The target is a flavin reductase-like domain-containing protein from Candidatus Altarchaeales. The binder, a nanobody, meets it at a site made mostly of loops and short stretches of strand.

Target sequence: MEIQNFYKLLAPRPVVLISTIDGNGNSDAAPYSFIMPVSQNPPLIGFSSVNTRKTLKNIRETKEFVVNIPTEEILPDLWKCAQYSGNERNDKISYANLTAEKSGKVNVPRIKECMAWIECRFFFEKEFNDRVLVVGEVVECEGKEGICPLHIGGNKFGISSRRLTV

Starting nanobody: QLQLVETGGGLVKPGGSLRLSCVVSGFTGGYFALAWVRQAPGKELEWVSSIGVAFGDTYYEDSVKGRFTISTDNAKNTLYLQMSSLKPEDTAVYYCARALRGIHDPEFDHWGQGTQVTVSS

In silico complex, binder last:
Amino acid sequence: MEIQNFYKLLAPRPVVLISTIDGNGNSDAAPYSFIMPVSQNPPLIGFSSVNTRKTLKNIRETKEFVVNIPTEEILPDLWKCAQYSGNERNDKISYANLTAEKSGKVNVPRIKECMAWIECRFFFEKEFNDRVLVVGEVVECEGKEGICPLHIGGNKFGISSRRLTV
Amino acid sequence: QLQLVETGGGLVKPGGSLRLSCVVSGFTGGYFALAWVRQAPGKELEWVSSIGVAFGDTYYEDSVKGRFTISTDNAKNTLYLQMSSLKPEDTAVYYCARALRGIHDPEFDHWGQGTQVTVSS
Repeated sequence: MEIQNFYKLLAPRPVVLISTIDGNGNSDAAPYSFIMPVSQNPPLIGFSSVNTRKTLKNIRETKEFVVNIPTEEILPDLWKCAQYSGNERNDKISYANLTAEKSGKVNVPRIKECMAWIECRFFFEKEFNDRVLVVGEVVECEGKEGICPLHIGGNKFGISSRRLTV
Repeated sequence: QLQLVETGGGLVKPGGSLRLSCVVSGFTGGYFALAWVRQAPGKELEWVSSIGVAFGDTYYEDSVKGRFTISTDNAKNTLYLQMSSLKPEDTAVYYCARALRGIHDPEFDHWGQGTQVTVSS
């Protein structure tokens, strides 16, 4: 295995939709699987983005984002968000047949069809050659606990179907 | 470019009414808040009211609840503040402002030039 492929050994990973707004108030959404909780106190969540993504440009401008926890049912719509650059569409949530909904603490919309929402303010970032680690402080969260879909690779996804107690 | 221009200020007697307008240009989206912020002579800026443009949700400072109404007319790209039951303590310069961040404690990134409201006998 090429050393640059090390991340495949951590598959599957949770997949989320991250919604953002640009400096003009236009929404965007894109899927991410390079995501993890960072801290409970302060409450921090982190994700890694390719450094050219509209998501990152928007967060740098507006300092807010929402992590939307999808269901299995909306995985095809989530994949539509991956197929178009946010620079090509101003209404990508609607284009993907998803519904923008008012958030509790941020101006960034939630995605109504998701099962849970984590509303974030920008906390810090660290740039690498190809990616940027973005850390957000959680200012609001809501939803049902459930099984987040898993990203295997490419357009392949999974759902946990068996639970083990050890 | 985002621009905010207030009009409708003036002199009014206590108990009177006035409507402020703010013409907004340069918007291409709707996921932000517009607000009225005022500054009385010798005082700090005071947030008065906000409206979320996309969903129409409204918020008011306690001293103006029931007397002031914030609204938008998207066809005219205009923000309004309908003020009624005006008091001398409402005397201030009223600014129109835009917030991309925050709902309860908004952070304003664009401001109008302000319009003077004077409430006196």

The site takes in target residues Ile21 to Ser27, Thr62 to Glu64, and most of Ala100 to Pro109. Numbering runs sequentially along each chain and follows no antibody scheme. All structures and binding effects described here are computed predictions, with none measured in a laboratory.

What does p.Phe55Ile do in the nanobody's CDR2, where Phe55 rests against the target's Ala100, Glu101 and Lys102?

Result: Predicted affinity falls, and the starting design stays ahead. The variant cannot be placed reliably, so its contacts are unknown. A flat ring may cover this stretch better than a smaller, branched side chain.

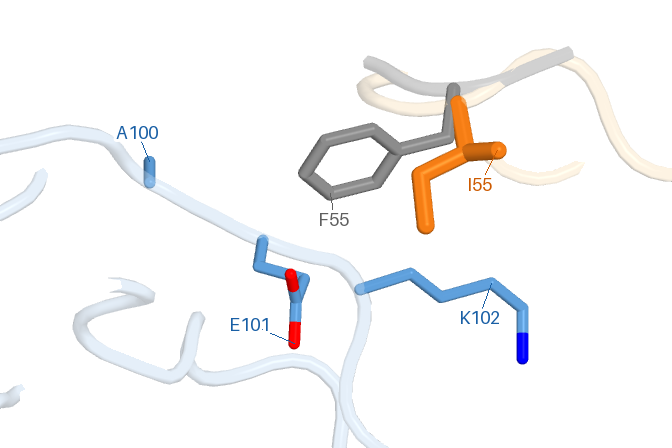
The p.Phe55Ile variant laid onto the earlier pose, with the old side chain gray, the new one orange, and target Ala100, Glu101 and Lys102 blue. Only one of the repeated predictions is pictured each time, with dashes for its possible hydrogen bonds; the text goes by what most predictions agree on, which may be fewer bonds.

In CDR3, Ile103 lies against the target's Lys105 and Val106. How does p.Ile103Arg fare?

Result: Predicted affinity rises, making this the best design so far. Arg103 packs against target Lys102 and Lys105, hydrogen-bonds to the backbone of Ser103 and Val106, and pairs backbone to backbone with Lys105. The loop's exposed carbonyls probably suit a long hydrogen-bond donor, despite the lysines nearby.

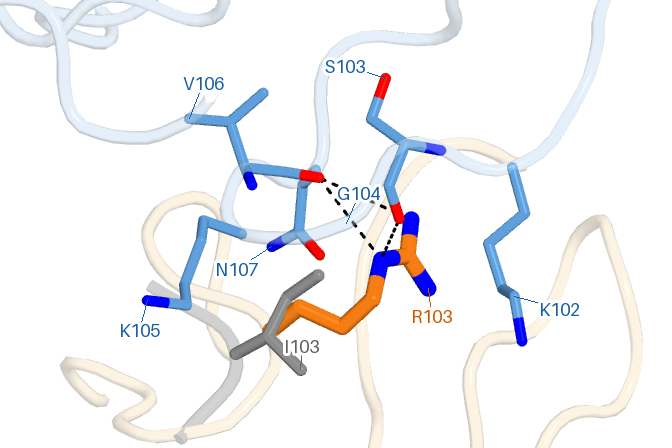
The p.Ile103Arg substitution beside target residues Lys102 to Asn107.

Gly29 in CDR1 uses its backbone to hydrogen-bond with the target's Asn24 and Asn26. What follows from p.Gly29Arg?

Result: Predicted affinity falls, so glycine stays. Arg29 only grazes target Asn24. The binder also loses Thr28's bond to target Asn26, along with Gly30's bond to, and Tyr31's packing against, target Gly25. A side chain here seems to disturb the surrounding loop.

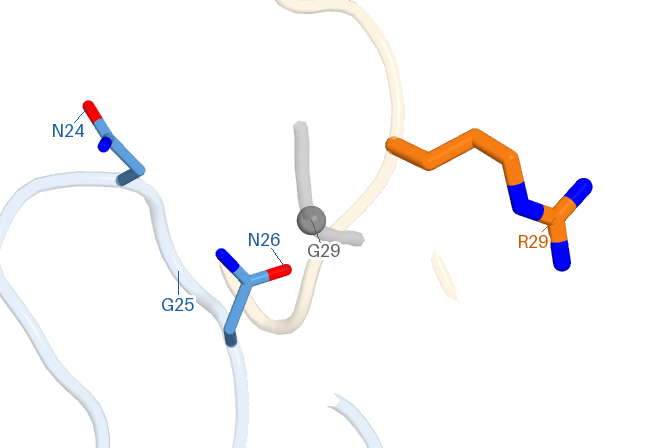
The p.Gly29Arg substitution with target Asn24, Gly25 and Asn26.

What about p.Gly30Lys next door, where the binder's Gly30 shares a backbone hydrogen bond with target Gly25?

Result: This variant becomes the best design so far, as predicted affinity rises. Lys30 keeps the same bond and adds no steady contact, so the contacts do not explain the gain.

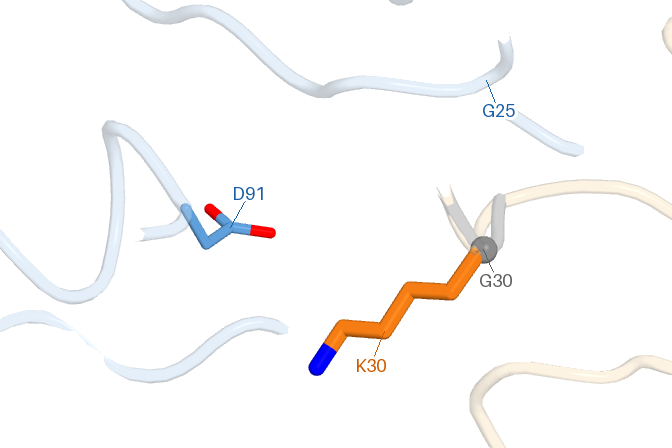
The p.Gly30Lys substitution with target Gly25 and Asp91.

Asp57 in CDR2 leans on target Lys102, its salt-bridge partner in the starting design. What is the effect of p.Asp57Gln?

Result: Predicted affinity falls, and aspartate is kept. Gln57 still touches Lys102, but the binder's Arg103 loses its packing and backbone bond with target Lys105. A negative charge plausibly helps beside this lysine-bearing loop.

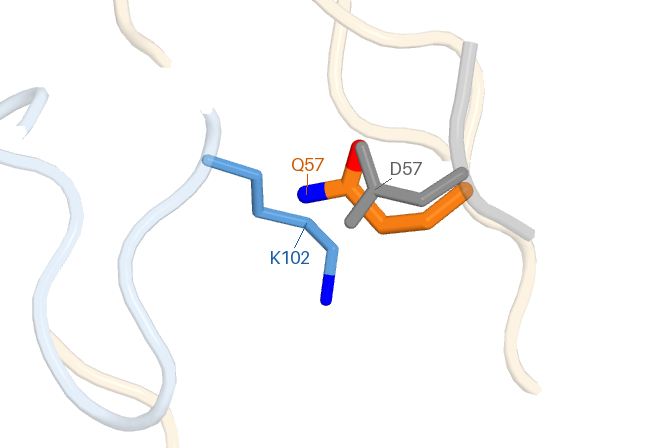
The p.Asp57Gln substitution next to target Lys102.

Thr28 in CDR1 hydrogen-bonds to target Asn26. How does the similarly shaped side chain of p.Thr28Val compare?

Result: With valine, predicted affinity falls, so threonine remains. Val28 merely brushes target Asn24 and Asn26. A methyl cannot hydrogen-bond as a hydroxyl does, which likely accounts for the loss.

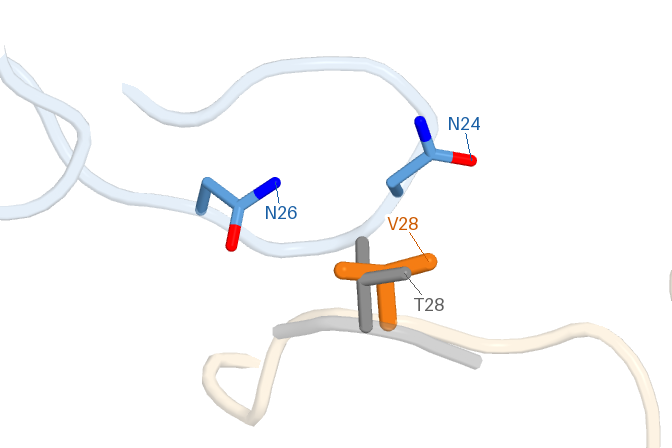
The p.Thr28Val substitution with target Asn24 and Asn26.

The binder's Tyr31 touches target Ile21, Gly25, Ser27, Ala100 and Pro109, and bonds backbone to backbone with Gly25. What happens with p.Tyr31Asn?

Result: Predicted affinity holds about level, and tyrosine stays. Asn31 gives up target Ser27 and Ala100 but keeps the rest and adds a hydrogen bond to the Gly25 backbone. The binder's Phe55 also reaches target Pro109. These gains may offset the missing ring.

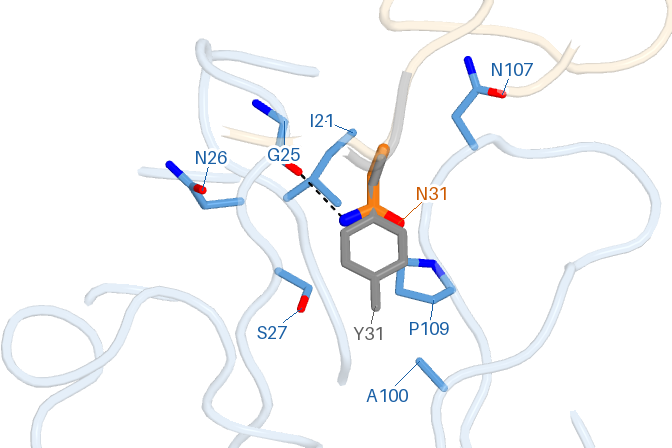
The p.Tyr31Asn substitution among target residues including Ile21, Gly25, Ser27, Ala100 and Pro109.

With Lys30 now beside it, the binder's Gly29 still bonds to the backbone of target Asn24. What does p.Gly29Arg do in this setting?

Result: Predicted affinity falls sharply, and the substitution is dropped. Arg29 lies against target Gly25 and Asn26 and hydrogen-bonds to the latter, but the binder's Thr28 and Lys30 lose their bonds to those residues. The new contacts appear to be a poor trade for the loop's original fit.

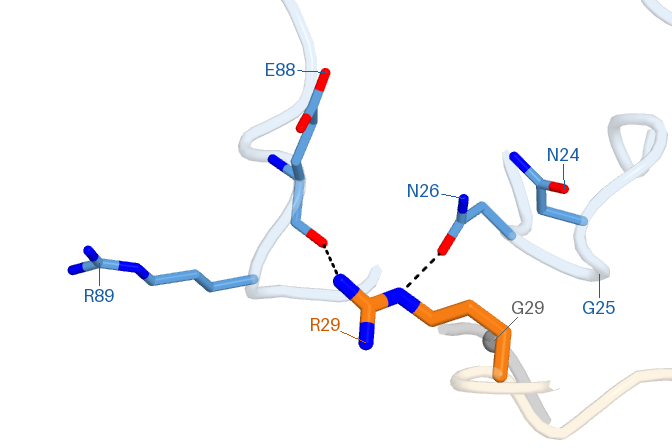
The p.Gly29Arg substitution with target Asn24, Gly25, Asn26, Glu88 and Arg89.

The backbone of Gly102 in CDR3 hydrogen-bonds to target Glu64 and Asn107. What comes of adding a methyl through p.Gly102Ala?

Result: Glycine keeps its place, because predicted affinity falls. Ala102 has no lasting contact with the target. The binder's Arg101 gains a salt bridge to target Glu64 but stops packing against it and Lys63, while Arg103 comes away from target Lys102. This part of CDR3 may need glycine's small size or flexibility.

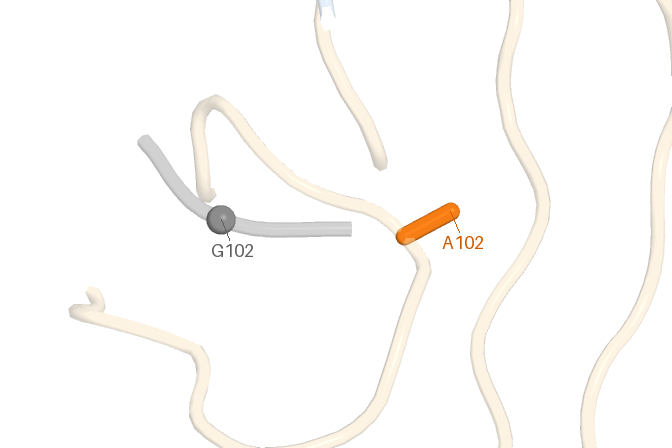
The p.Gly102Ala substitution, with the old binder laid onto the new pose and no target residue close enough to draw.

Ala33 in CDR1 only just reaches target Asn107. How does p.Ala33Ile change things?

Result: Predicted affinity rises, and Ile33 joins the best design so far. It packs against Asn107, which gains hydrogen bonds from the binder's Tyr31 and Arg103 while losing its bond to Gly102. The binder's Phe55 also picks up target Pro109. The larger side chain probably fills a gap and settles its neighbors.

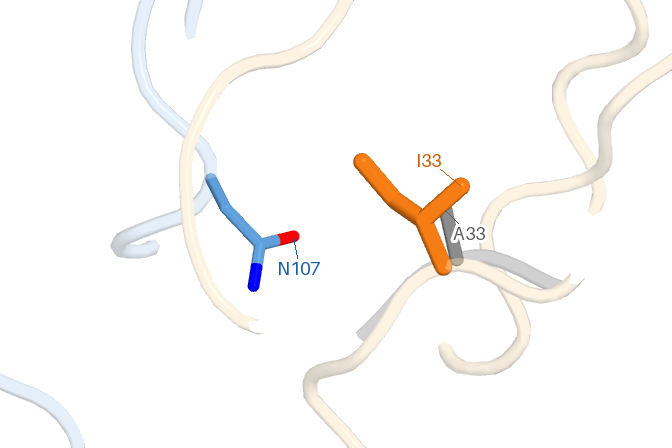
The p.Ala33Ile substitution beside target Asn107.

The binder's Arg103 now lies along target Lys102 and Lys105 and hydrogen-bonds with Ser103, Lys105, Val106 and Asn107, mostly at their backbone. Where does p.Arg103His lead?

Result: Predicted affinity falls, leaving arginine in place. His103 retains only the packing against target Lys102, and the binder's His104 loses its bond to target Gly104. Histidine is likely too short to span the loop.

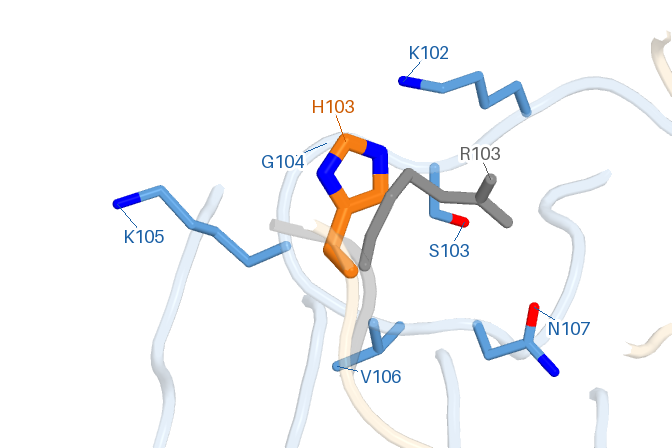
The p.Arg103His substitution with target residues Lys102 to Asn107.

What does p.His104Arg do in CDR3, where His104 hydrogen-bonds to the backbone of target Gly104?

Result: Predicted affinity is essentially unchanged, and histidine is retained. Arg104 scarcely meets Gly104, and the binder's Ile33 no longer packs against target Asn107. The contacts leave it unclear why these losses cost so little.

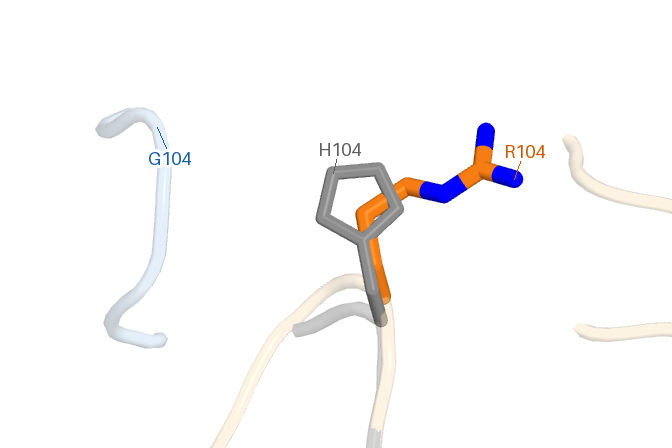
The p.His104Arg substitution near target Gly104.

Phe32 in CDR1 makes only glancing contact with target Asn107. Does p.Phe32Leu make a difference?

Result: Predicted affinity stays about the same, so the substitution is not carried forward. Leu32 touches Asn107 just as lightly, suggesting that neither side chain contributes much to the interface.

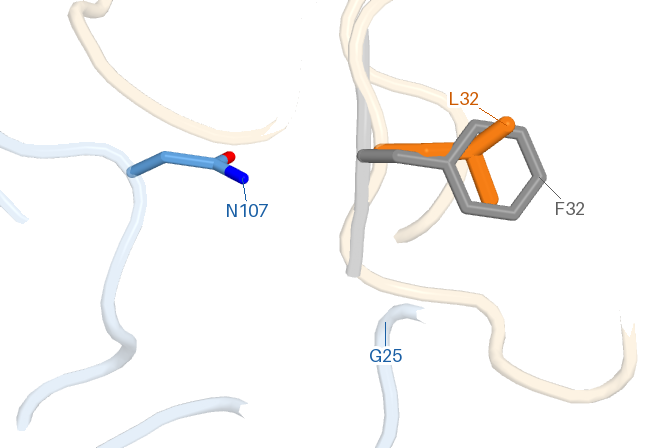
The p.Phe32Leu substitution with target Gly25 and Asn107.

How does p.Arg103Tyr fare, putting a large ring where the binder's arginine packs and hydrogen-bonds along the target loop from Lys102 to Asn107?

Result: Here predicted affinity falls steeply, and arginine stays. Tyr103 rests against target Lys102 and Val106 but makes none of the hydrogen bonds. The binder's Phe55 also loses target Pro109, and its Leu100 loses target Thr62. Bulk apparently cannot replace arginine's flexible reach and donor groups.

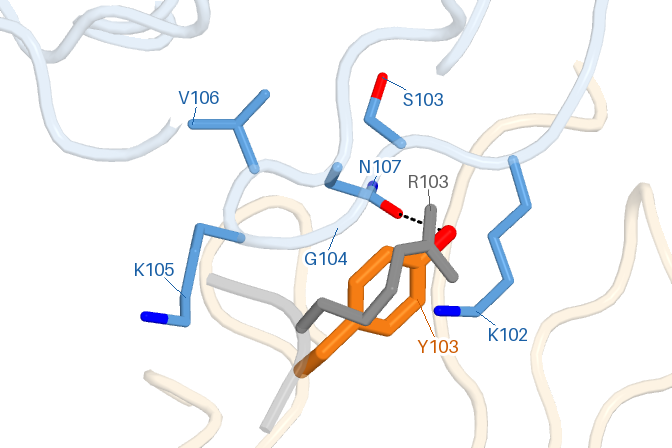
The p.Arg103Tyr substitution with target residues Lys102 to Asn107.

Leu100 in CDR3 sits against target Gly23 and Thr62, and its backbone bonds to Asn107. What is the effect of p.Leu100Phe?

Result: Leucine is kept, since predicted affinity falls. Phe100 holds the contacts with target Thr62 and Asn107 but loses Gly23. A rigid ring may fit this space less well than a branched chain.

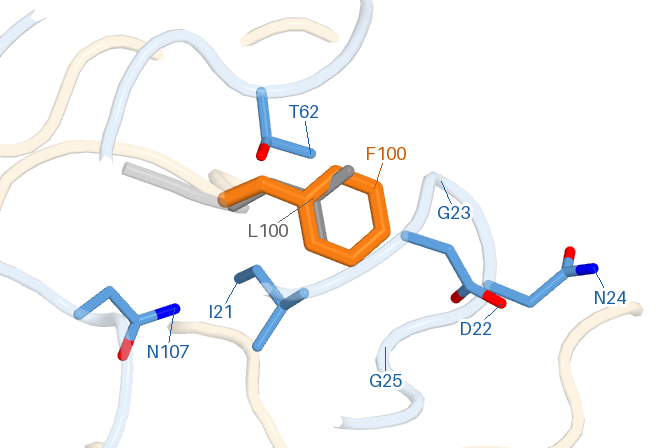
The p.Leu100Phe substitution with target Ile21 to Gly25, Thr62 and Asn107.

Gly56 in CDR2 has no consistent contact with the target. What happens with p.Gly56Asp?

Result: Predicted affinity hardly moves, and the best design so far stands. Asp56 finds no steady partner either, which probably explains why the added charge matters little.

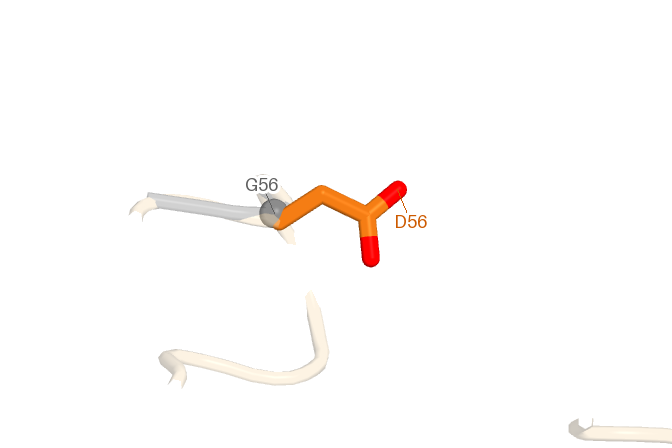
The p.Gly56Asp substitution, with no target residue near enough to draw.

The best design overall carries p.Gly30Lys, p.Ala33Ile and p.Ile103Arg. Its predicted affinity is far above that of the starting nanobody, and its interface is modelled with confidence.

Final nanobody: QLQLVETGGGLVKPGGSLRLSCVVSGFTGKYFILAWVRQAPGKELEWVSSIGVAFGDTYYEDSVKGRFTISTDNAKNTLYLQMSSLKPEDTAVYYCARALRGRHDPEFDHWGQGTQVTVSS

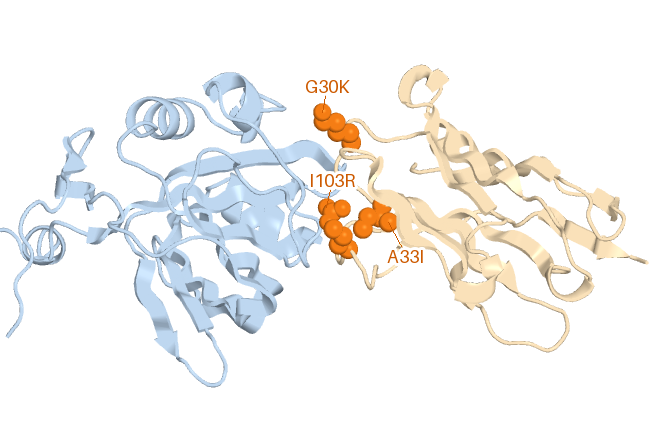
The whole final complex, with the target pale blue, the binder pale orange, and side chains that differ from the start as orange spheres.

Against this target, the predictions favor a binder that hydrogen-bonds to exposed loop backbone and packs closely around it. Along the target's Ala100 to Pro109 stretch, they prefer arginine at binder position 103 over isoleucine, histidine and especially tyrosine. They also favor an aromatic ring at binder position 55, a negative charge at 57, and isoleucine over alanine at 33. Facing the target's Gly23 to Asn26 stretch, they favor a hydroxyl at binder position 28, leucine at 100 and, for reasons the contacts do not reveal, lysine at 30.

Binder positions 31, 32, 56 and 104 each tolerate the substitution tried, even though Tyr31 touches the target broadly. The predictions argue against trading the hydrogen bonds at binder positions 28 and 103 for nonpolar bulk, and against replacing the binder's Gly29 or Gly102, where the side chains tried disrupt their neighbors' contacts.